# Side-chain swaps in a nanobody against a helix-turn-helix protein

The target was a helix-turn-helix domain-containing protein from Gammaproteobacteria.

Target sequence: MTIQEMLQKLIELGFSQRAIAERVGVSQPTIYRATQGAAIRYEAGRAIELLYREQLKLSDSCQSKDC

Starting nanobody, numbered sequentially along the chain: EVQLLESGGGLVQPGGSLRLSCAASGFAIHRQLMSWVRQAPGKGPEWVSGIRAYDGATYYADSVQGRFTISRDNSKNTLYLQMNSLRAEDTAVYYCARVTAGDYDDNPENYRILSRGQGTLVTVSS

Folding the sequences together gives this model.
């Protein structure tokens, strides 16, 4: 999966670009440019991937009313 | 194929209550930003309430805060809107919608509708 695809999935979960930027430790324009396919620093790309994997795991385990 | 089917609308007196349901198929509601949007006769669409997937946070328009409650049952893939203390100005067609957040912040006025159902009519009248 590309960083662009991971960002799209996070947005579908309800993250704004600002919320992603705060979680990852970058500016919102950096997230915006990444959603458009721009290259991103390794550390930021890694943080996006870690956020996505964490959220995917939580979301995939959530099939009950209590989520 | 994504489908959203609203139900539970009807005629109710002022001060009354209704519970709307929205059965979703083709996607999991716990993985999507979901909203209720309403459209009164002769007016544009108005965002009513939303529930975020990643933290389950619920949000309400000022006009319904404290009277309406959005909820979901992930095992039934169903979204609900409990409407209490209904007023004549709540009369509208209510739509269940799958939406995306805006490019910058979490402002519901900037949400884009990805899909919605046919709507269910709520009439609040004496």
């Amino acid at each position: 999966m590309t960083i662009q695809e991971m960002l799209q999935k996070l947005i579908e979960l309800g993250f704004s670009q600002r919320a992603i930027a705060e979680r990852v430790g970058v500016s919102q324009p950096t997230i915006y440019r990444a959603t458009q396919g721009a290259a991103i620093r390794y550390e930021a790309g890694r943080a996006i991937e870690l956020l996505y994997r964490e959220q995917l795991k939580l979301s995939d385990s959530c099939q009950s009313k209590d989520c | 194929e994504v489908q959203l089917l609203e139900s539970g609308g009807g005629l109710v007196q002022p001060g009354g209550s209704l519970r709307l349901s929205c059965a979703a198929s083709g996607f999991a509601i716990h993985r999507q930003l979901m909203s209720w949007v309403r459209q009164a006769p002769g007016k544009g669409p108005e965002w009513v309430s939303g529930i975020r997937a990643y933290d389950g946070a619920t949000y309400y328009a000022d006009s319904v805060q404290g009277r309406f409650t959005i909820s979901r049952d992930n095992s039934k893939n169903t979204l609900y809107l409990q409407m209490n203390s209904l007023r004549a100005e709540d009369t509208a067609v209510y739509y269940c919608a799958r939406v995306t957040a805006g490019d910058y912040d979490d402002n519901p006025e900037n949400y884009r509708i990805l899909s919605r159902g046919q709507g269910t009519l709520v009439t609040v009248s004496s």

Every statement about binding rests on a computed assessment of a predicted structure, and neither structures nor outcomes were measured.

## CDR3 beside target I11

The first variant carried A101->P in CDR3 and was predicted to bind more tightly than the starting design. The starting nanobody could not be placed reliably on the target, whereas the variant took up a defined position with P101 against target I11. Proline restricts the backbone, so it may have held the loop in a shape suited to this surface. The variant became the reference, the design on which further swaps were made and judged.

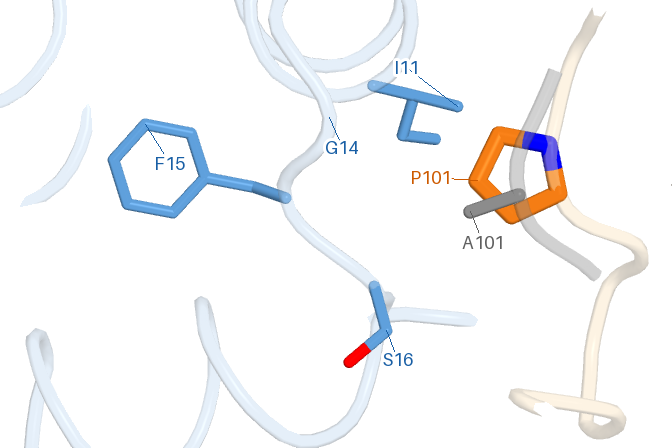
A101->P near target I11, G14, F15 and S16, with the old side chain in gray, the new one in orange and target residues in blue. Throughout, dashed lines are the polar contacts of just the one model drawn; the discussion ignores those that don't recur across predictions.

## CDR1 at target S59 and E12

With H30->E, predicted affinity fell. In the reference, binder H30 formed a hydrogen bond to the backbone of target S59, but the variant had no dependable binding position. Histidine can donate a hydrogen bond to a backbone carbonyl and a charged glutamate cannot, which may explain the loss. H30 was retained.

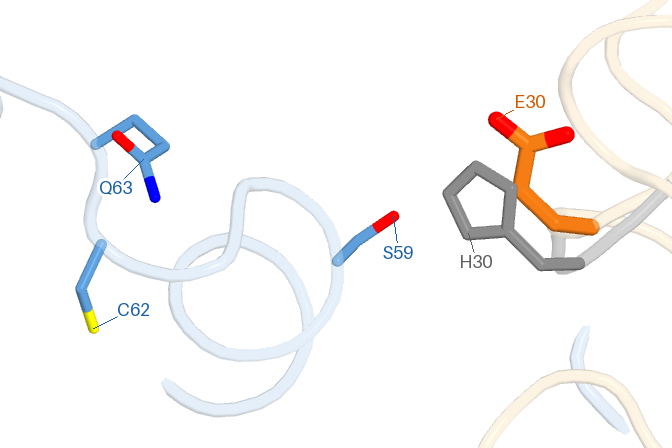
H30->E beside target S59, C62 and Q63.

The swap L33->Y gave weaker predicted binding and was dropped. Binder L33 had made a backbone-to-backbone hydrogen bond with target E12 and rested against G14. With tyrosine, the arrangement of the complex became uncertain. Glycine lets a partner approach closely, and the larger ring may not have fitted that space.

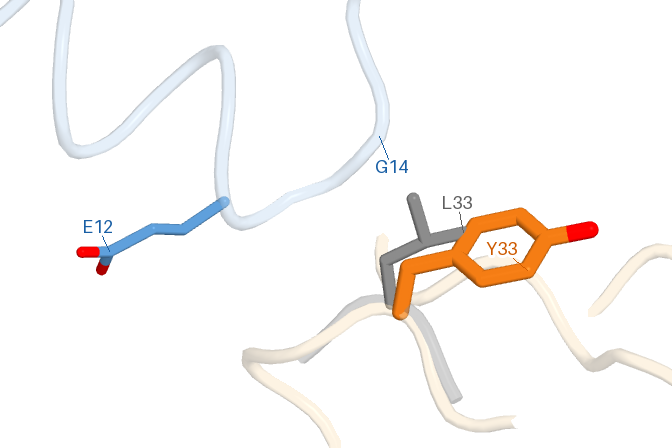
L33->Y with target E12 and G14.

## CDR2 and the CDR3 contacts with target Q28 and Y32

Predicted affinity fell sharply with D55->S in CDR2. Binder D55 had no persistent contact with the target, yet the serine variant could not be placed with confidence. The contacts do not explain this result, and the reference stood.

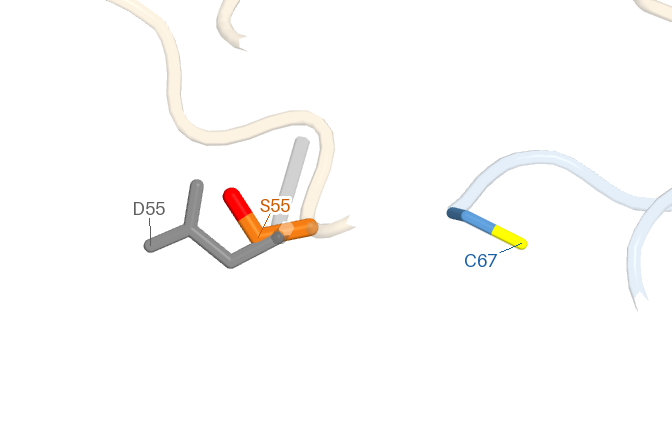
D55->S near target C67, with the variant overlaid on the reference pose.

A variant combining D55->M with Y104->A was predicted to bind far more weakly. Binder Y104 had lain against target Q28 and Y32, and the variant had no clear position on the target. Alanine cannot supply the broad surface of an aromatic ring. However, changing position 55 alone had already been costly, so the loss could not be assigned to either swap. Neither was kept.

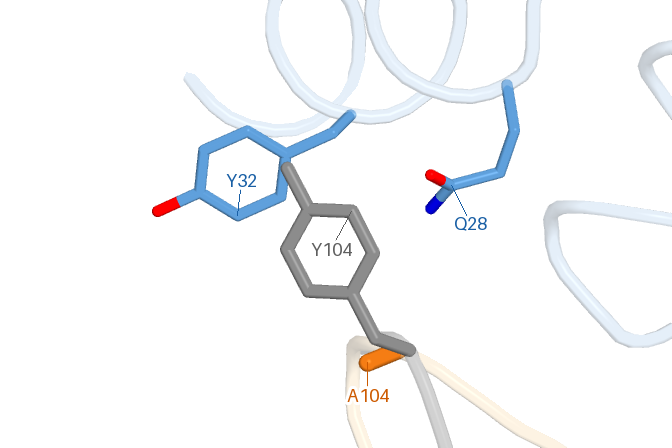
Y104->A beside target Q28 and Y32, with the variant overlaid on the reference pose.

For D103->F, predicted binding was weaker. Binder D103 had hydrogen-bonded to target Q17, bonded to Q28 through its own backbone, and touched Y32. No reliable complex emerged with phenylalanine, whose bulky, nonpolar ring probably could not replace the bond to Q17. The aspartate stayed.

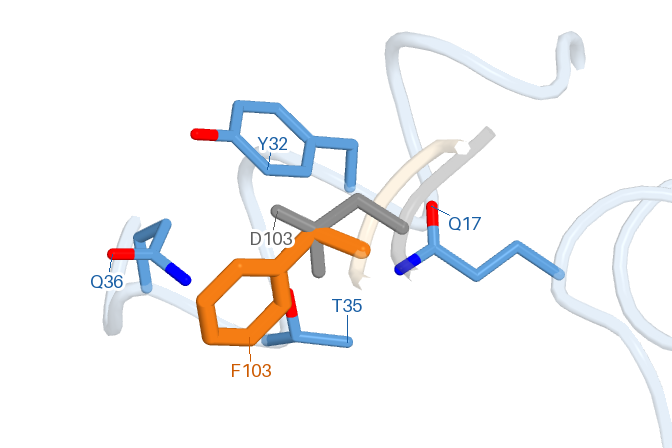
D103->F among target Q17, Y32, T35 and Q36.

## The target segment from I11 to S16

The L33->N variant was predicted to bind more weakly and was set aside. Leucine's contacts with target E12 and G14 gave way to an uncertain placement. Asparagine is close to leucine in size but polar, suggesting that nonpolar packing against G14 mattered as well as fit.

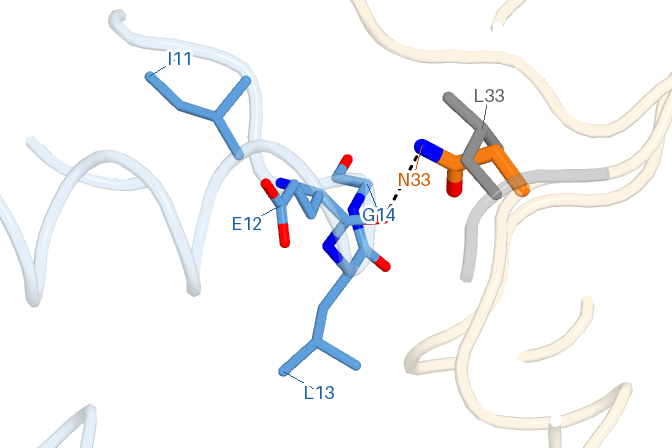
L33->N alongside target I11, E12, L13 and G14.

When Y54->N and P101->D were made together, predicted affinity fell steeply. Binder Y54 had shared a backbone hydrogen bond with target L13 and covered L13, G14 and F15, while P101 met I11. The variant lacked a well-defined binding position. Both swaps put small polar groups at largely nonpolar contacts, so either could have been responsible, and both were discarded.

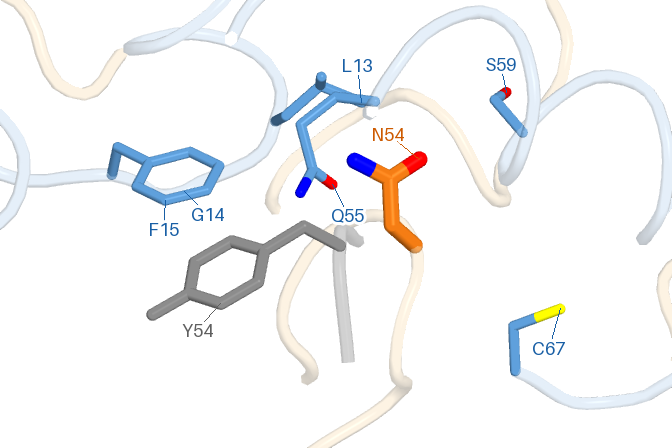
Y54->N overlaid on the reference pose, with target residues including L13, G14 and F15.

With T100->I in CDR3, predicted binding was much stronger. Threonine had only grazed target I11, whereas isoleucine sat against both I11 and E12. Elsewhere, binder D106 gained a contact with target S16. Isoleucine keeps threonine's branching next to the backbone but replaces the hydroxyl with a larger hydrocarbon group, which plausibly suited I11 and the nonpolar stem of E12. This variant, carrying I100 and P101, became the reference.

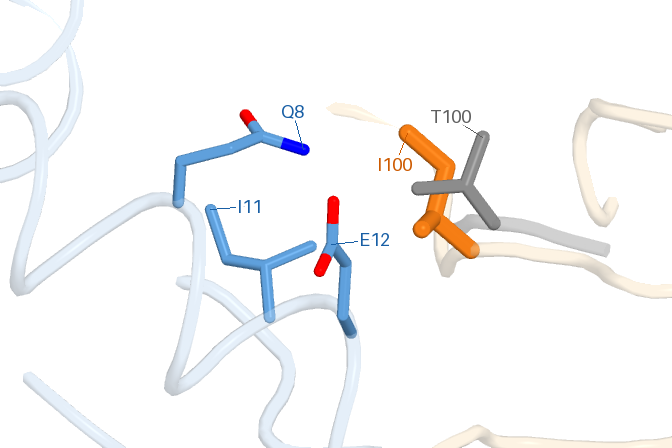
T100->I next to target Q8, I11 and E12.

## CDR1 at target D60 and E12

The pair R31->H and Q32->L made predicted binding much weaker and was not carried forward. Binder R31 had formed a salt bridge with target D60, and binder Q32 a hydrogen bond with target E12. The variant could not be positioned reliably. Histidine is shorter than arginine and mostly uncharged, and leucine's side chain cannot hydrogen-bond, so both polar links were probably compromised. Their separate effects were not resolved.

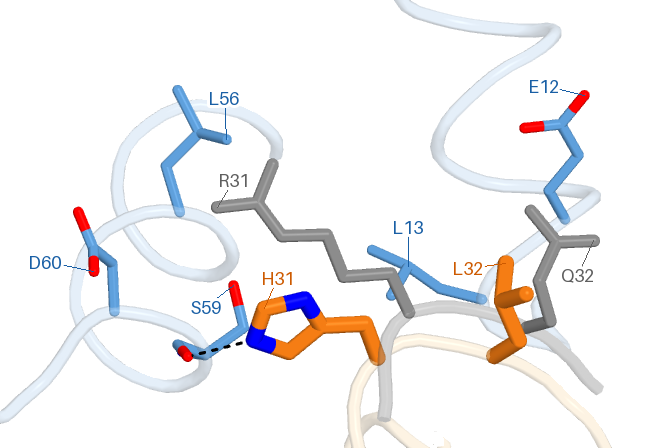
R31->H and Q32->L with target E12, L13, L56, S59 and D60.

Predicted affinity rose for a variant with R31->K and G56->A. Binder K31 preserved the salt bridge to target D60 and also leaned against S59. In CDR2, A56 only brushed target C67, as glycine had, while binder N74 lost a hydrogen bond to the backbone of target C62. The lysine's added packing is a possible explanation, but alanine could also have stiffened CDR2, and neither swap was tested alone. Both entered the new reference.

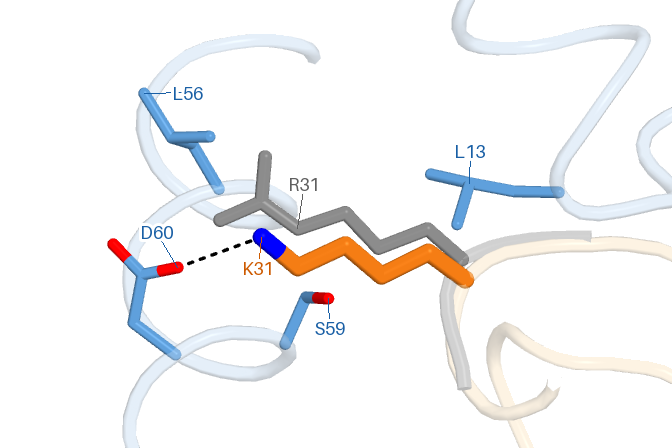
R31->K near target L13, L56, S59 and D60.

## CDR3 across target I11, Q17 and Y32

The variant with D103->N and Y104->I was predicted to bind more weakly. Binder N103 contacted target Q17 through a backbone hydrogen bond but lacked the aspartate's contacts with Q28 and Y32. Binder I104 still touched target Q28 and gained a backbone bond with R18, but no longer reached Y32. Elsewhere, binder P101 gained contacts with target I11 and G14, and binder D106 parted from target S16. Lost packing around Y32 may have outweighed the gains. The reference was unchanged.

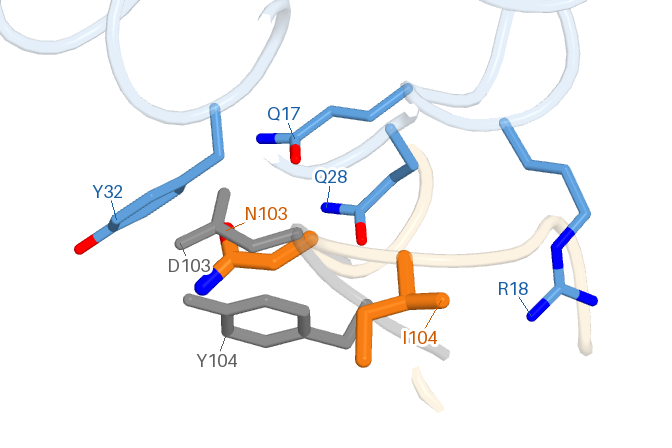
D103->N and Y104->I with target Q17, R18, Q28 and Y32.

The swap I100->M produced a large fall in predicted affinity. Methionine still touched target I11 but lost isoleucine's contact with E12. Both residues are hydrophobic, so shape probably made the difference: a flexible, unbranched chain may fill this site less well than a compact, branched one. I100 was retained.

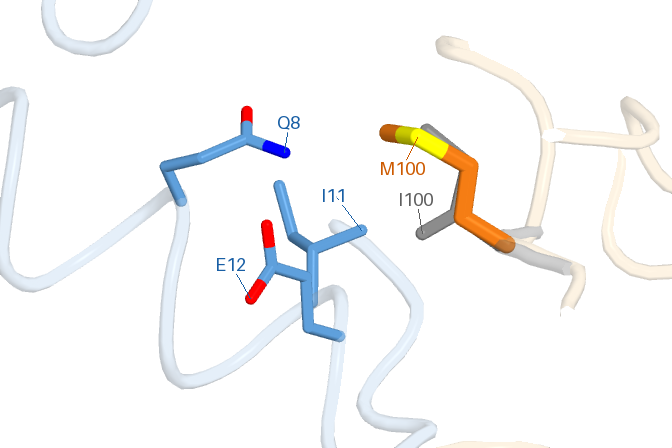
I100->M beside target Q8, I11 and E12.

Made alone, Y104->I gave weaker predicted binding and was not adopted. Isoleucine again formed a backbone hydrogen bond with target R18, and binder P101 gained a contact with target G14, but the tyrosine's packing against Q28 and Y32 was gone. This swap was therefore unfavorable even with D103 intact, probably because a flat ring spans those two target residues better than a short aliphatic chain.

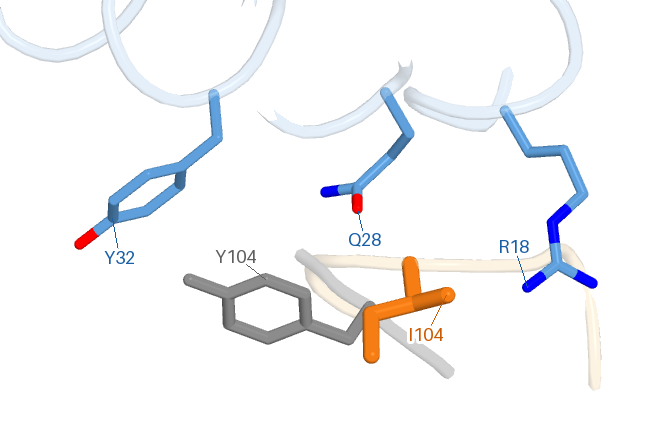
Y104->I with target R18, Q28 and Y32.

## Backbone contacts along target E12 to G14

Predicted binding was far weaker with A53->I in CDR2 and R98->I in CDR3. Binder A53 had sat against target L13 and shared a backbone hydrogen bond with it, while binder R98 made only marginal contact with target E12. No convincing complex was found for the variant. Isoleucine may have crowded the close approach at position 53, or losing arginine may have disturbed CDR3. Neither swap was kept.

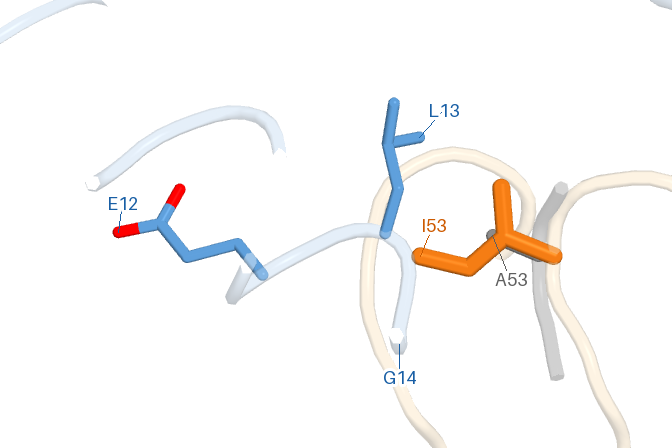
A53->I near target E12, L13 and G14, with the variant overlaid on the reference pose.

A variant carrying L33->N and I100->V was predicted to bind much more weakly, leaving the reference in place. Binder N33 kept the backbone bond with target E12 and hydrogen-bonded to the G14 backbone in place of leucine's packing. Binder V100 still touched target I11 and E12, and P101 gained a contact with G14. These modest changes do not fully explain so large a loss. Reduced hydrophobic surface may have contributed, consistent with the earlier L33->N result, but the effect of valine was not isolated.

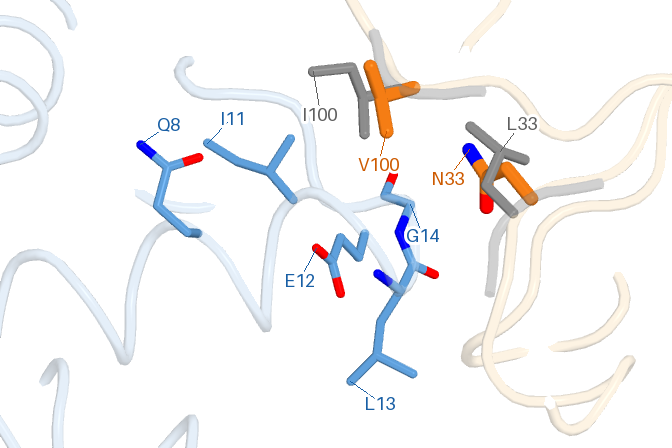
L33->N and I100->V with target Q8, I11, E12, L13 and G14.

## The interface as a whole

The best design carried R31->K, G56->A, T100->I and A101->P. It was predicted to bind far more tightly than the starting nanobody, with moderate confidence in the modelled interface.

Final sequence: EVQLLESGGGLVQPGGSLRLSCAASGFAIHKQLMSWVRQAPGKGPEWVSGIRAYDAATYYADSVQGRFTISRDNSKNTLYLQMNSLRAEDTAVYYCARVIPGDYDDNPENYRILSRGQGTLVTVSS

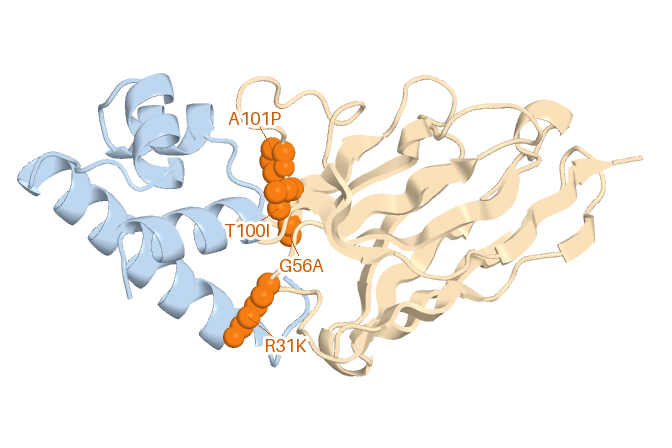
The final complex, with the target in pale blue, the binder in pale orange and side chains that differ from the start as orange spheres.

The predictions favor a binder that fits closely along the target from I11 to S16. Binder L33, A53 and Y54 supplied backbone hydrogen bonds and packing there, suggesting a need for a medium-sized nonpolar residue at 33 and, less certainly, a small one at 53 and an aromatic one at 54. Branched, hydrophobic isoleucine was preferred at 100. Proline was favored at 101, perhaps for loop shape, since its contact had shifted from target I11 to S16 in the final design.

Around this core, the predictions favor hydrogen-bond donors at binder positions 30 and 32, and a positive charge at 31 facing target D60. In CDR3, they favor aspartate at 103 for target Q17 and tyrosine at 104 across Q28 and Y32. Binder D106 and framework R72 added hydrogen bonds to target S16 and the C67 backbone, respectively, but were never varied.

The single swaps argue against glutamate at binder position 30, tyrosine or asparagine at 33, methionine at 100, phenylalanine at 103 and isoleucine at 104. The predictions also favor keeping binder D55 despite its lack of a steady contact, and they caution against giving up established packing for a new hydrogen bond.